Student: One aspartate on the target, the ribonuclease VapC from Actinomycetota, faces a cluster of arginines on our antibody Fv. Here are the sequences.

Target: MLVADTSAWVEYLRRTESPAHHALRAAVARDEVVLPEPVKAELLVGARSSAEFRDLQRMLDGLPVALVHPRDDFDAAVDVYRRCRAVGITPRGLVDCLLAAMVLRSDHSLLHSDRDLTSIASVMGIPVAAGSLAG

Starting Fv: VH: EVQLVESGGGLVQPGGSLRLSCAASGFTFSDYRIHWVRQAPGKGLEWVARIYPDESYTRYADSVKGRFTISADTSKNTAYLQMNSLRAEDTAVYYCARSEFTEFNIANYFDYWGQGTLVTVSS VL: DIQMTQSPSSLSASVGDRVTITCRASQDLSGSSNNQLAWYQQKPGKAPKLLIYWASSLQSGVPSRFSGSGSGTDFTLTISSLQPEDFATYYCQQKRNPPWTFGQGTKVEIK

Predicted structure:
Amino acid sequence: MLVADTSAWVEYLRRTESPAHHALRAAVARDEVVLPEPVKAELLVGARSSAEFRDLQRMLDGLPVALVHPRDDFDAAVDVYRRCRAVGITPRGLVDCLLAAMVLRSDHSLLHSDRDLTSIASVMGIPVAAGSLAG
Amino acid sequence: EVQLVESGGGLVQPGGSLRLSCAASGFTFSDYRIHWVRQAPGKGLEWVARIYPDESYTRYADSVKGRFTISADTSKNTAYLQMNSLRAEDTAVYYCARSEFTEFNIANYFDYWGQGTLVTVSS
Amino acid sequence: DIQMTQSPSSLSASVGDRVTITCRASQDLSGSSNNQLAWYQQKPGKAPKLLIYWASSLQSGVPSRFSGSGSGTDFTLTISSLQPEDFATYYCQQKRNPPWTFGQGTKVEIK
């Protein structure tokens, strides 16, 4: 299954014709996408109107959801952050680290269009899907 | 007006083949996934297969995987179910149904169903 | 696969009765924001008809006497005042994960 982060979803929603847009569109059509709770939250917070919010909810409700494991995923996110810092990389925020932790404990691959996630994935050895942003 | 019209049902012997059609009209075909759902006599509903109309994206129930092939012809607004190696347990009314699939809605619920076509697999 | 269990398997009721049908899923049906469950009505010799989607949203053209409720794993279809045309079999369906499985059905018969 494929986990897309918020940056990849933004490419999809904006129809940018980027590699991330095309990869995500294909995966959604194949029922191969899982939506993590943190990504769902980031997308919904980004809605600019009540109409956009409802459209996003309707679309996202059609996807399987990956639940955060309380305590364990947050502890693992801290470890992701600290391991990145040890090699001179500072993740911009904890949500990317939480997402990385969730992918690491799964059989999934990560699709993204975000330089921070390129770096985090390299440090942590996360499987990165074709169509993601290369360094 | 939305319509889904199934055809191609009939009597066939075990091991035989049959091709069902689902002709769609009254809506933008490319905005929907097309599903086949079957109902054995006196039994409940069983989802069988789904296609997104570009024909690259199909999914099958385990009970039919390898024997049935779903396809679509967008120029004719028609979906097909090719059924091979038919067994007695495939005897059912076969319905086609639609679910919205757009950037504004991934429905997965079936808001419109055709009338069904009967397939009988018997010696 | 998510298993769906309806209760009761059948019931007899009179016109005007309040009818309640339950559906239980083997897994939580919460999607991103809504419960991923639909209800269908099927009359003998006819195709199923969508009544309720997202557990509680009424499909266009469906009478307001039909309502859906519940969350997580336990869901209810209610007919507030049964009408002659409501004697049918009712199915729940989970739409959370493929394969999209149905409950075994609940037959509502005239008493």

Tutor: That is target Asp31, salt-bridged to heavy Arg33, Arg50 and Arg59. Numbering is sequential along each chain, and binder residues are marked heavy or light. All structures and outcomes here are computed predictions, with no binding measured. Each trial builds on the best design so far, the incumbent.

Student: True or false: light p.Ser33Arg would cost the binder some binding.

Tutor: False; it is predicted to gain, and becomes the incumbent. In CDR-L1, serine hydrogen-bonds to target Gln57 and, through its backbone, to Asp61. Arginine still rests against Gln57 and forms a salt bridge with Asp61. Pairing opposite charges plausibly helps, though heavy-chain contacts also rearrange.

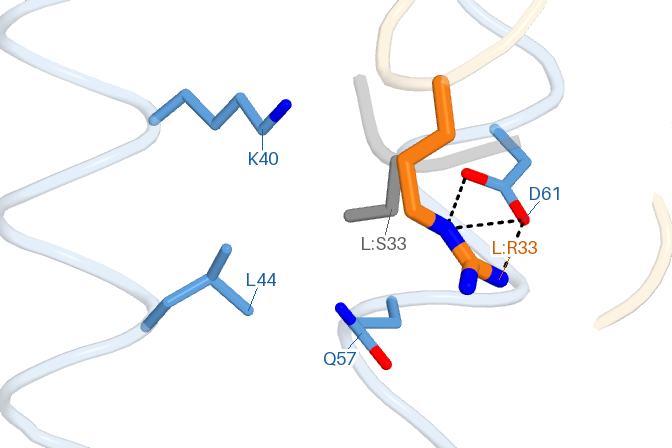
Light p.Ser33Arg near target Gln57 and Asp61, with the old side chain gray, the new one orange and target residues blue. In every panel, a dashed line is a polar contact in that particular model; only those that persist from model to model count as bonds in the text.

Student: How does light p.Gly31Leu with light p.Arg96Val change affinity?

Tutor: It probably lowers it greatly, and the incumbent stays. Light Gly31 grazes target Leu63 and Val65, while light Arg96, in CDR-L3, lies against Pro64 and hydrogen-bonds to the Val65 backbone. The variant has no reliable predicted placement, and this trial cannot separate the substitutions.

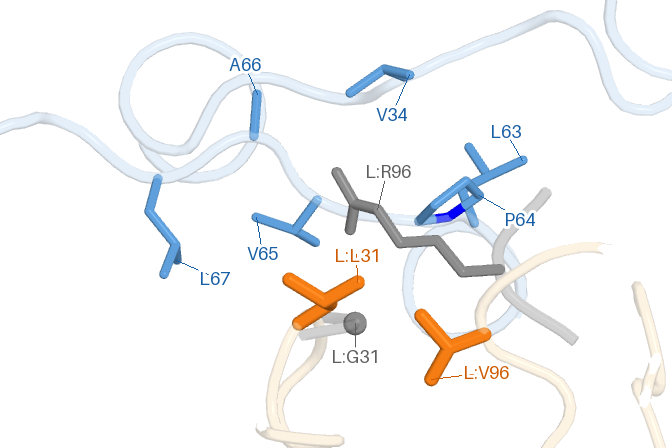
Light p.Gly31Leu and p.Arg96Val near target Leu63, Pro64 and Val65.

Student: What would you expect from light p.Asn34Tyr?

Tutor: Weaker binding, likely, so it is dropped. Asparagine hydrogen-bonds to the backbone of target Asp61. Tyrosine leans on Asp61 and bonds through its own backbone, while light Arg33 loses its salt bridge. The ring may be too bulky here.

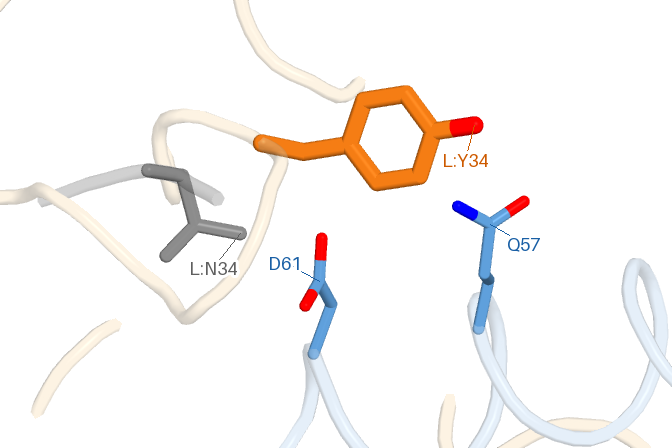
Light p.Asn34Tyr near target Gln57 and Asp61.

Student: True or false: heavy p.Phe104Leu would sacrifice some binding.

Tutor: False; predicted binding is about the same, and the incumbent stands. This CDR-H3 phenylalanine sits against target Asp55, its backbone bonding to Arg58. Leucine only brushes them, so those contacts seem dispensable, or are offset by new packing from heavy Phe101 and Glu103.

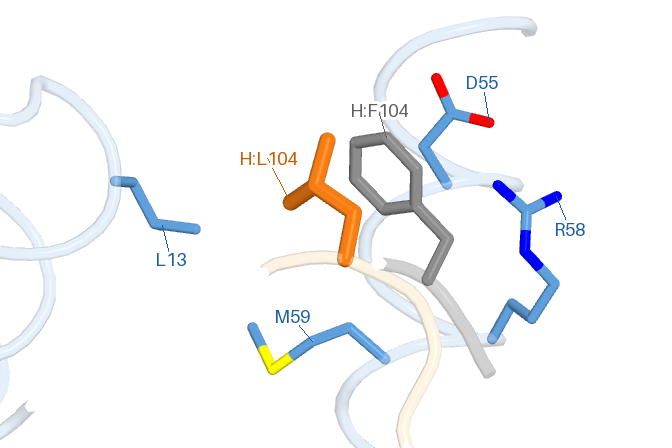
Heavy p.Phe104Leu near target Asp55, Arg58 and Met59.

Student: How does heavy p.Thr102Asn affect affinity?

Tutor: It probably lowers it, so threonine stays. Neither residue keeps steady contact with the target, leaving no direct explanation. Heavy Tyr52 loses its hold on target Ala29, perhaps an indirect effect of reshaping CDR-H3.

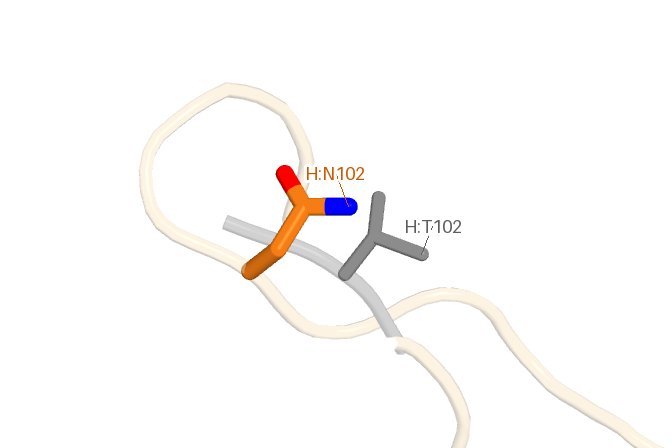
Heavy p.Thr102Asn, with no target residue close enough to draw.

Student: What would you expect from heavy p.Arg50Gln together with light p.Gly31Asp?

Tutor: Much weaker binding, likely; both are discarded. In CDR-H2, the salt bridge to target Asp31 becomes a hydrogen bond from neutral glutamine. The new light aspartate presses on target Val65, where glycine hardly reaches. Losing a charge pair or placing an acid beside a greasy residue could each hurt.

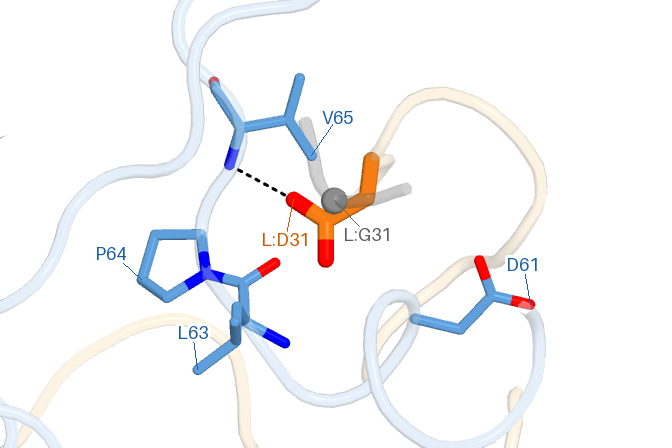
Light p.Gly31Asp near target Leu63, Pro64 and Val65.

Student: True or false: light p.Arg96Gln would weaken binding.

Tutor: True, a large loss is predicted, and arginine stays. It contacts target Pro64 and the Val65 backbone, whereas the glutamine variant finds no trustworthy pose. Arginine's reach and charge may both matter for engaging that loop's carbonyls.

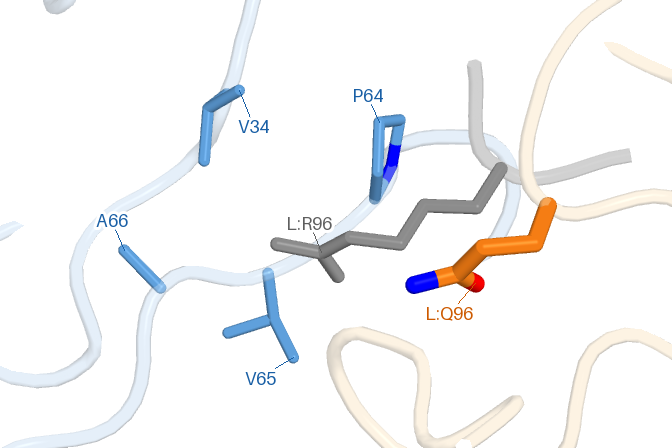
Light p.Arg96Gln near target Pro64 and Val65.

Student: What does light p.Gln36Asn do to affinity?

Tutor: It probably raises it greatly, giving a new incumbent. Both amides hydrogen-bond to the backbone of target Asp61, but asparagine is shorter and the pose shifts. Heavy Arg33 regains bonds to the target Val28 and Ala29 backbone, although other contacts go. The shorter link may let the whole Fv seat better.

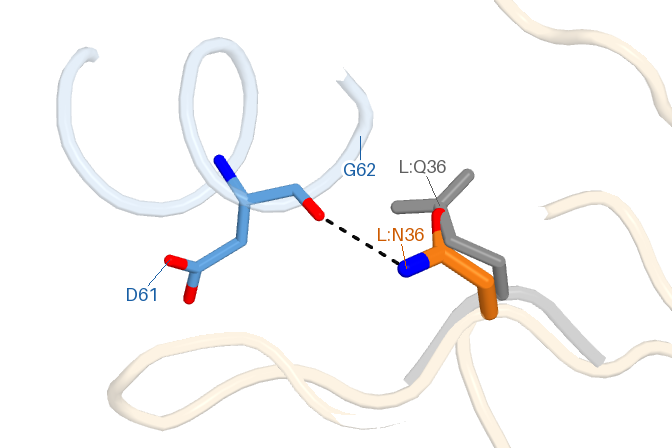
Light p.Gln36Asn near target Asp61 and Gly62, with the old binder laid onto the new pose.

Student: What would you expect if we apply light p.Asn34Leu?

Tutor: Far weaker binding, likely, so the incumbent holds. Asparagine now hydrogen-bonds to target Arg58 and Asp61. Leucine keeps a backbone bond and packing with Asp61, but its side chain cannot hydrogen-bond, and light Ser57 also releases Arg58. Similar size seems insufficient between these charged residues.

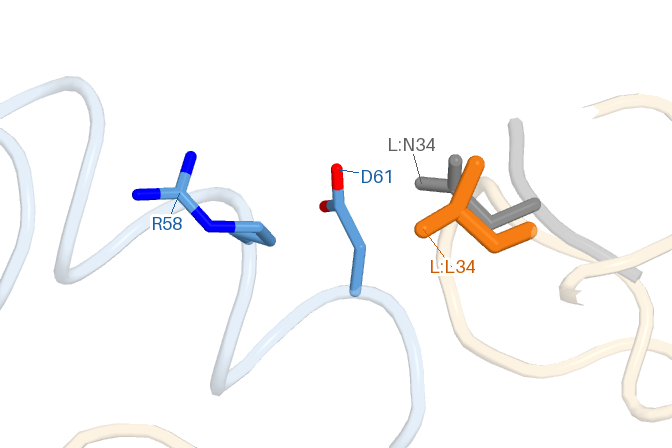
Light p.Asn34Leu near target Arg58 and Asp61, with the old binder laid onto the new pose.

Student: True or false: heavy p.Glu103Gln plus light p.Asn34His would cost binding.

Tutor: True; the predicted loss is large, and neither is kept. Heavy Glu103 forms salt bridges with target Arg15 and Arg25 and a hydrogen bond with His21. Glutamine manages only hydrogen bonds, to Arg15 and the Leu13 backbone. Histidine holds target Asp61 but loses Arg58. Either could be responsible.

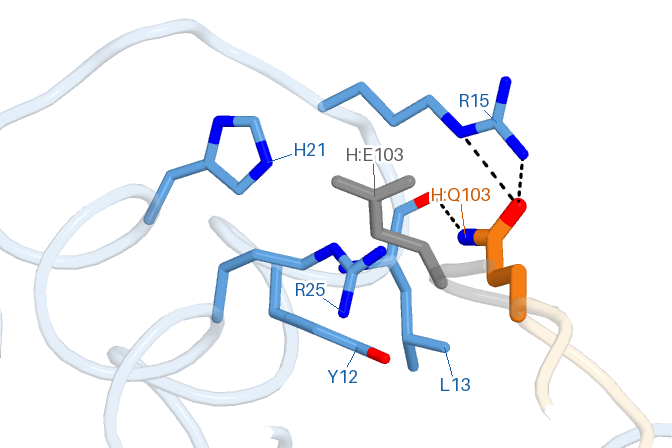
Heavy p.Glu103Gln near target Arg15, His21 and Arg25.

Student: How do heavy p.Glu55Asp and light p.Ser32Gly together change affinity?

Tutor: They probably raise it, and both enter the incumbent. Neither acid at heavy 55 contacts the target steadily. Light Ser32 bonds to target Lys40 and Asp61; glycine scarcely meets them, but the backbone of light Gly31 now bonds to Lys40. Added loop flexibility might help, though neither substitution can be credited alone.

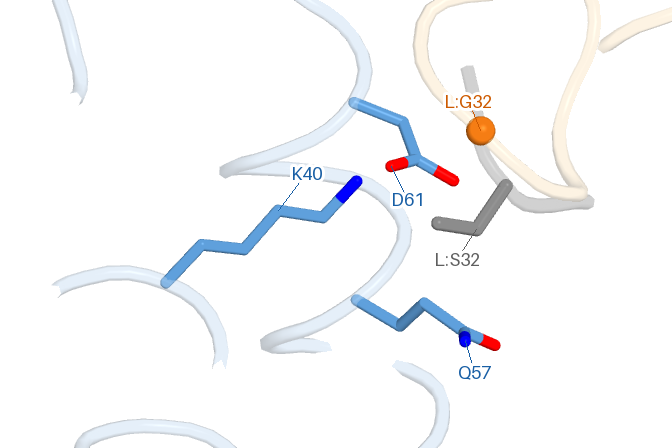
Light p.Ser32Gly near target Lys40, Gln57 and Asp61.

Student: What would you expect from light p.Arg96Gln on this incumbent?

Tutor: Much weaker binding again, likely, so it is set aside. Arginine now bonds to the backbone of target Leu63, while glutamine merely rests on Pro64. The pose moves, and heavy Glu103 loses target His21 and Arg25. This suggests the arginine helps position both chains.

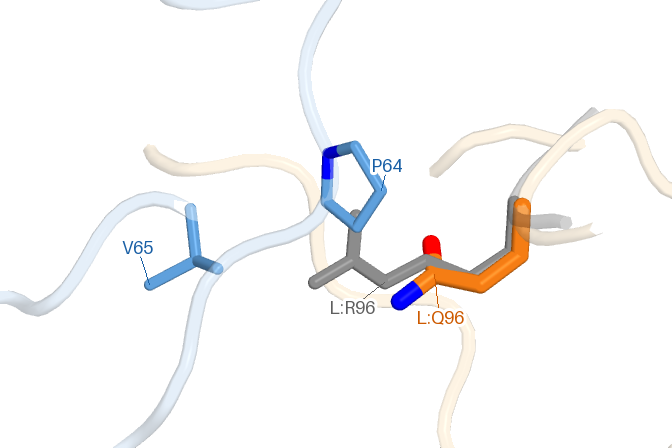
Light p.Arg96Gln near target Pro64 and Val65, with the old binder laid onto the new pose.

Student: True or false: heavy p.Tyr57Trp with heavy p.Asn105Gly would reduce binding.

Tutor: True, sharply so in the prediction, and the incumbent remains. Tryptophan covers target Ala29 and Arg30 as tyrosine does, adding Ala26. Heavy Asn105 only skims target Met59, and glycine skims Arg58. These contacts do not explain the loss; glycine loosening CDR-H3 is one guess.

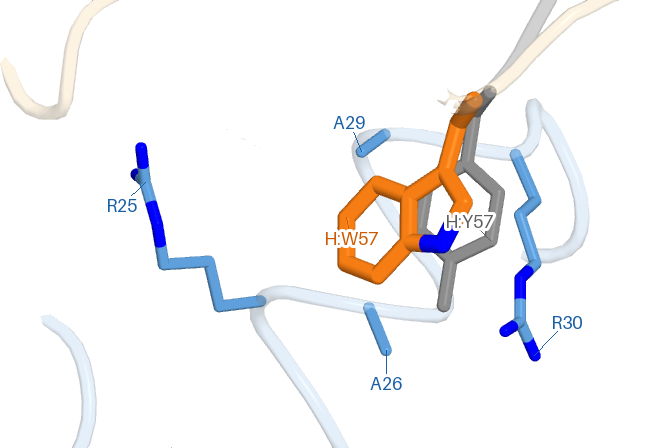
Heavy p.Tyr57Trp near target Ala26, Ala29 and Arg30.

Student: How does heavy p.Phe104Tyr alter affinity?

Tutor: It probably leaves it about unchanged, so phenylalanine stays. That ring now lies against target Arg15. Tyrosine instead meets Leu13, Glu52 and Leu56, hydrogen-bonding to Glu52. As with leucine, different contacts give a similar result, suggesting a tolerant position.

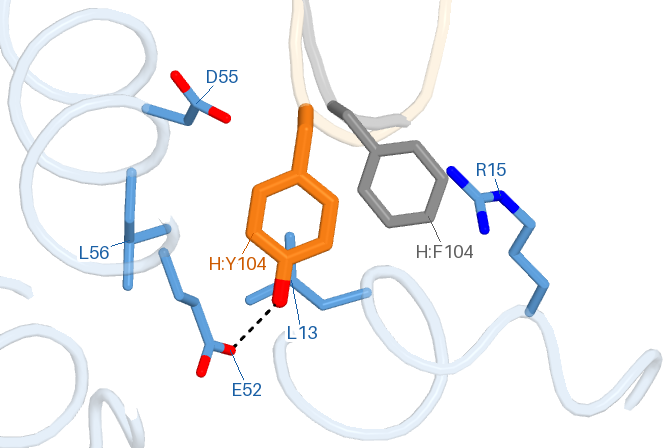
Heavy p.Phe104Tyr near target Leu13, Arg15, Glu52 and Leu56.

Student: What would you expect from light p.Asn34Arg?

Tutor: Far weaker binding, likely, and it is not adopted. Asparagine nestles against target Arg58 and Asp61, bonding to the latter. With arginine, no dependable pose emerges. It could be too long for the space, or be repelled by Arg58.

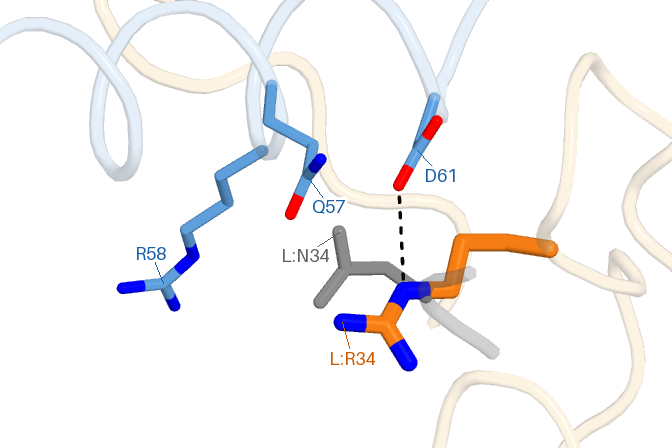
Light p.Asn34Arg near target Gln57, Arg58 and Asp61.

Student: Which design is best overall?

Tutor: The one carrying light p.Ser32Gly, p.Ser33Arg and p.Gln36Asn with heavy p.Glu55Asp. It is predicted to bind far better than the start, with a confidently modelled interface.

Final Fv: VH: EVQLVESGGGLVQPGGSLRLSCAASGFTFSDYRIHWVRQAPGKGLEWVARIYPDDSYTRYADSVKGRFTISADTSKNTAYLQMNSLRAEDTAVYYCARSEFTEFNIANYFDYWGQGTLVTVSS VL: DIQMTQSPSSLSASVGDRVTITCRASQDLSGGRNNNLAWYQQKPGKAPKLLIYWASSLQSGVPSRFSGSGSGTDFTLTISSLQPEDFATYYCQQKRNPPWTFGQGTKVEIK

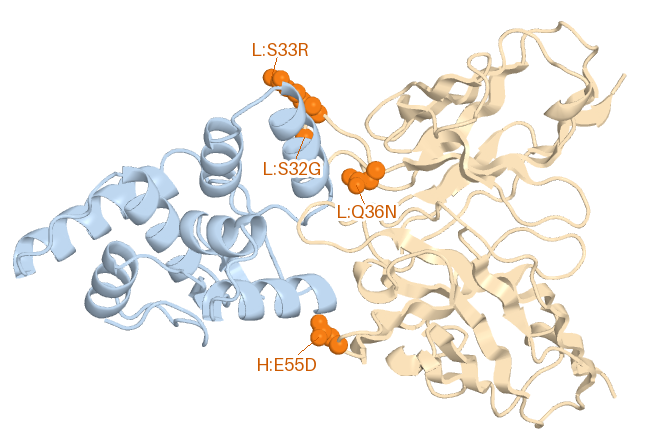
The whole final complex, target pale blue and binder pale orange, with side chains that differ from the start as orange spheres.

Student: So what does this target want?

Tutor: Around target Asp61, the predictions favor compact amides at light 34 and 36. They prefer arginine to serine at light 33, although it finally bonds to Asp61 only through its backbone, and they favor arginine at light 96 for the target's Leu63 to Val65 loop.

The best model also pairs heavy Arg33, Arg50 and Arg59 with target Asp31, and heavy Glu103 with target Arg15 and Arg25. Heavy Tyr57, Phe101 and Ile106 cover target Val28, Ala29, Arg30 and Met59 between them. None of these binder residues is changed alone, so their individual worth is less certain. Heavy 104 accepts leucine or either ring tried.

The predictions argue against bulky, greasy or positive replacements for light Asn34, shorter neutral residues at light 96, and assuming that a residue without target contacts, such as heavy Thr102, is free to change.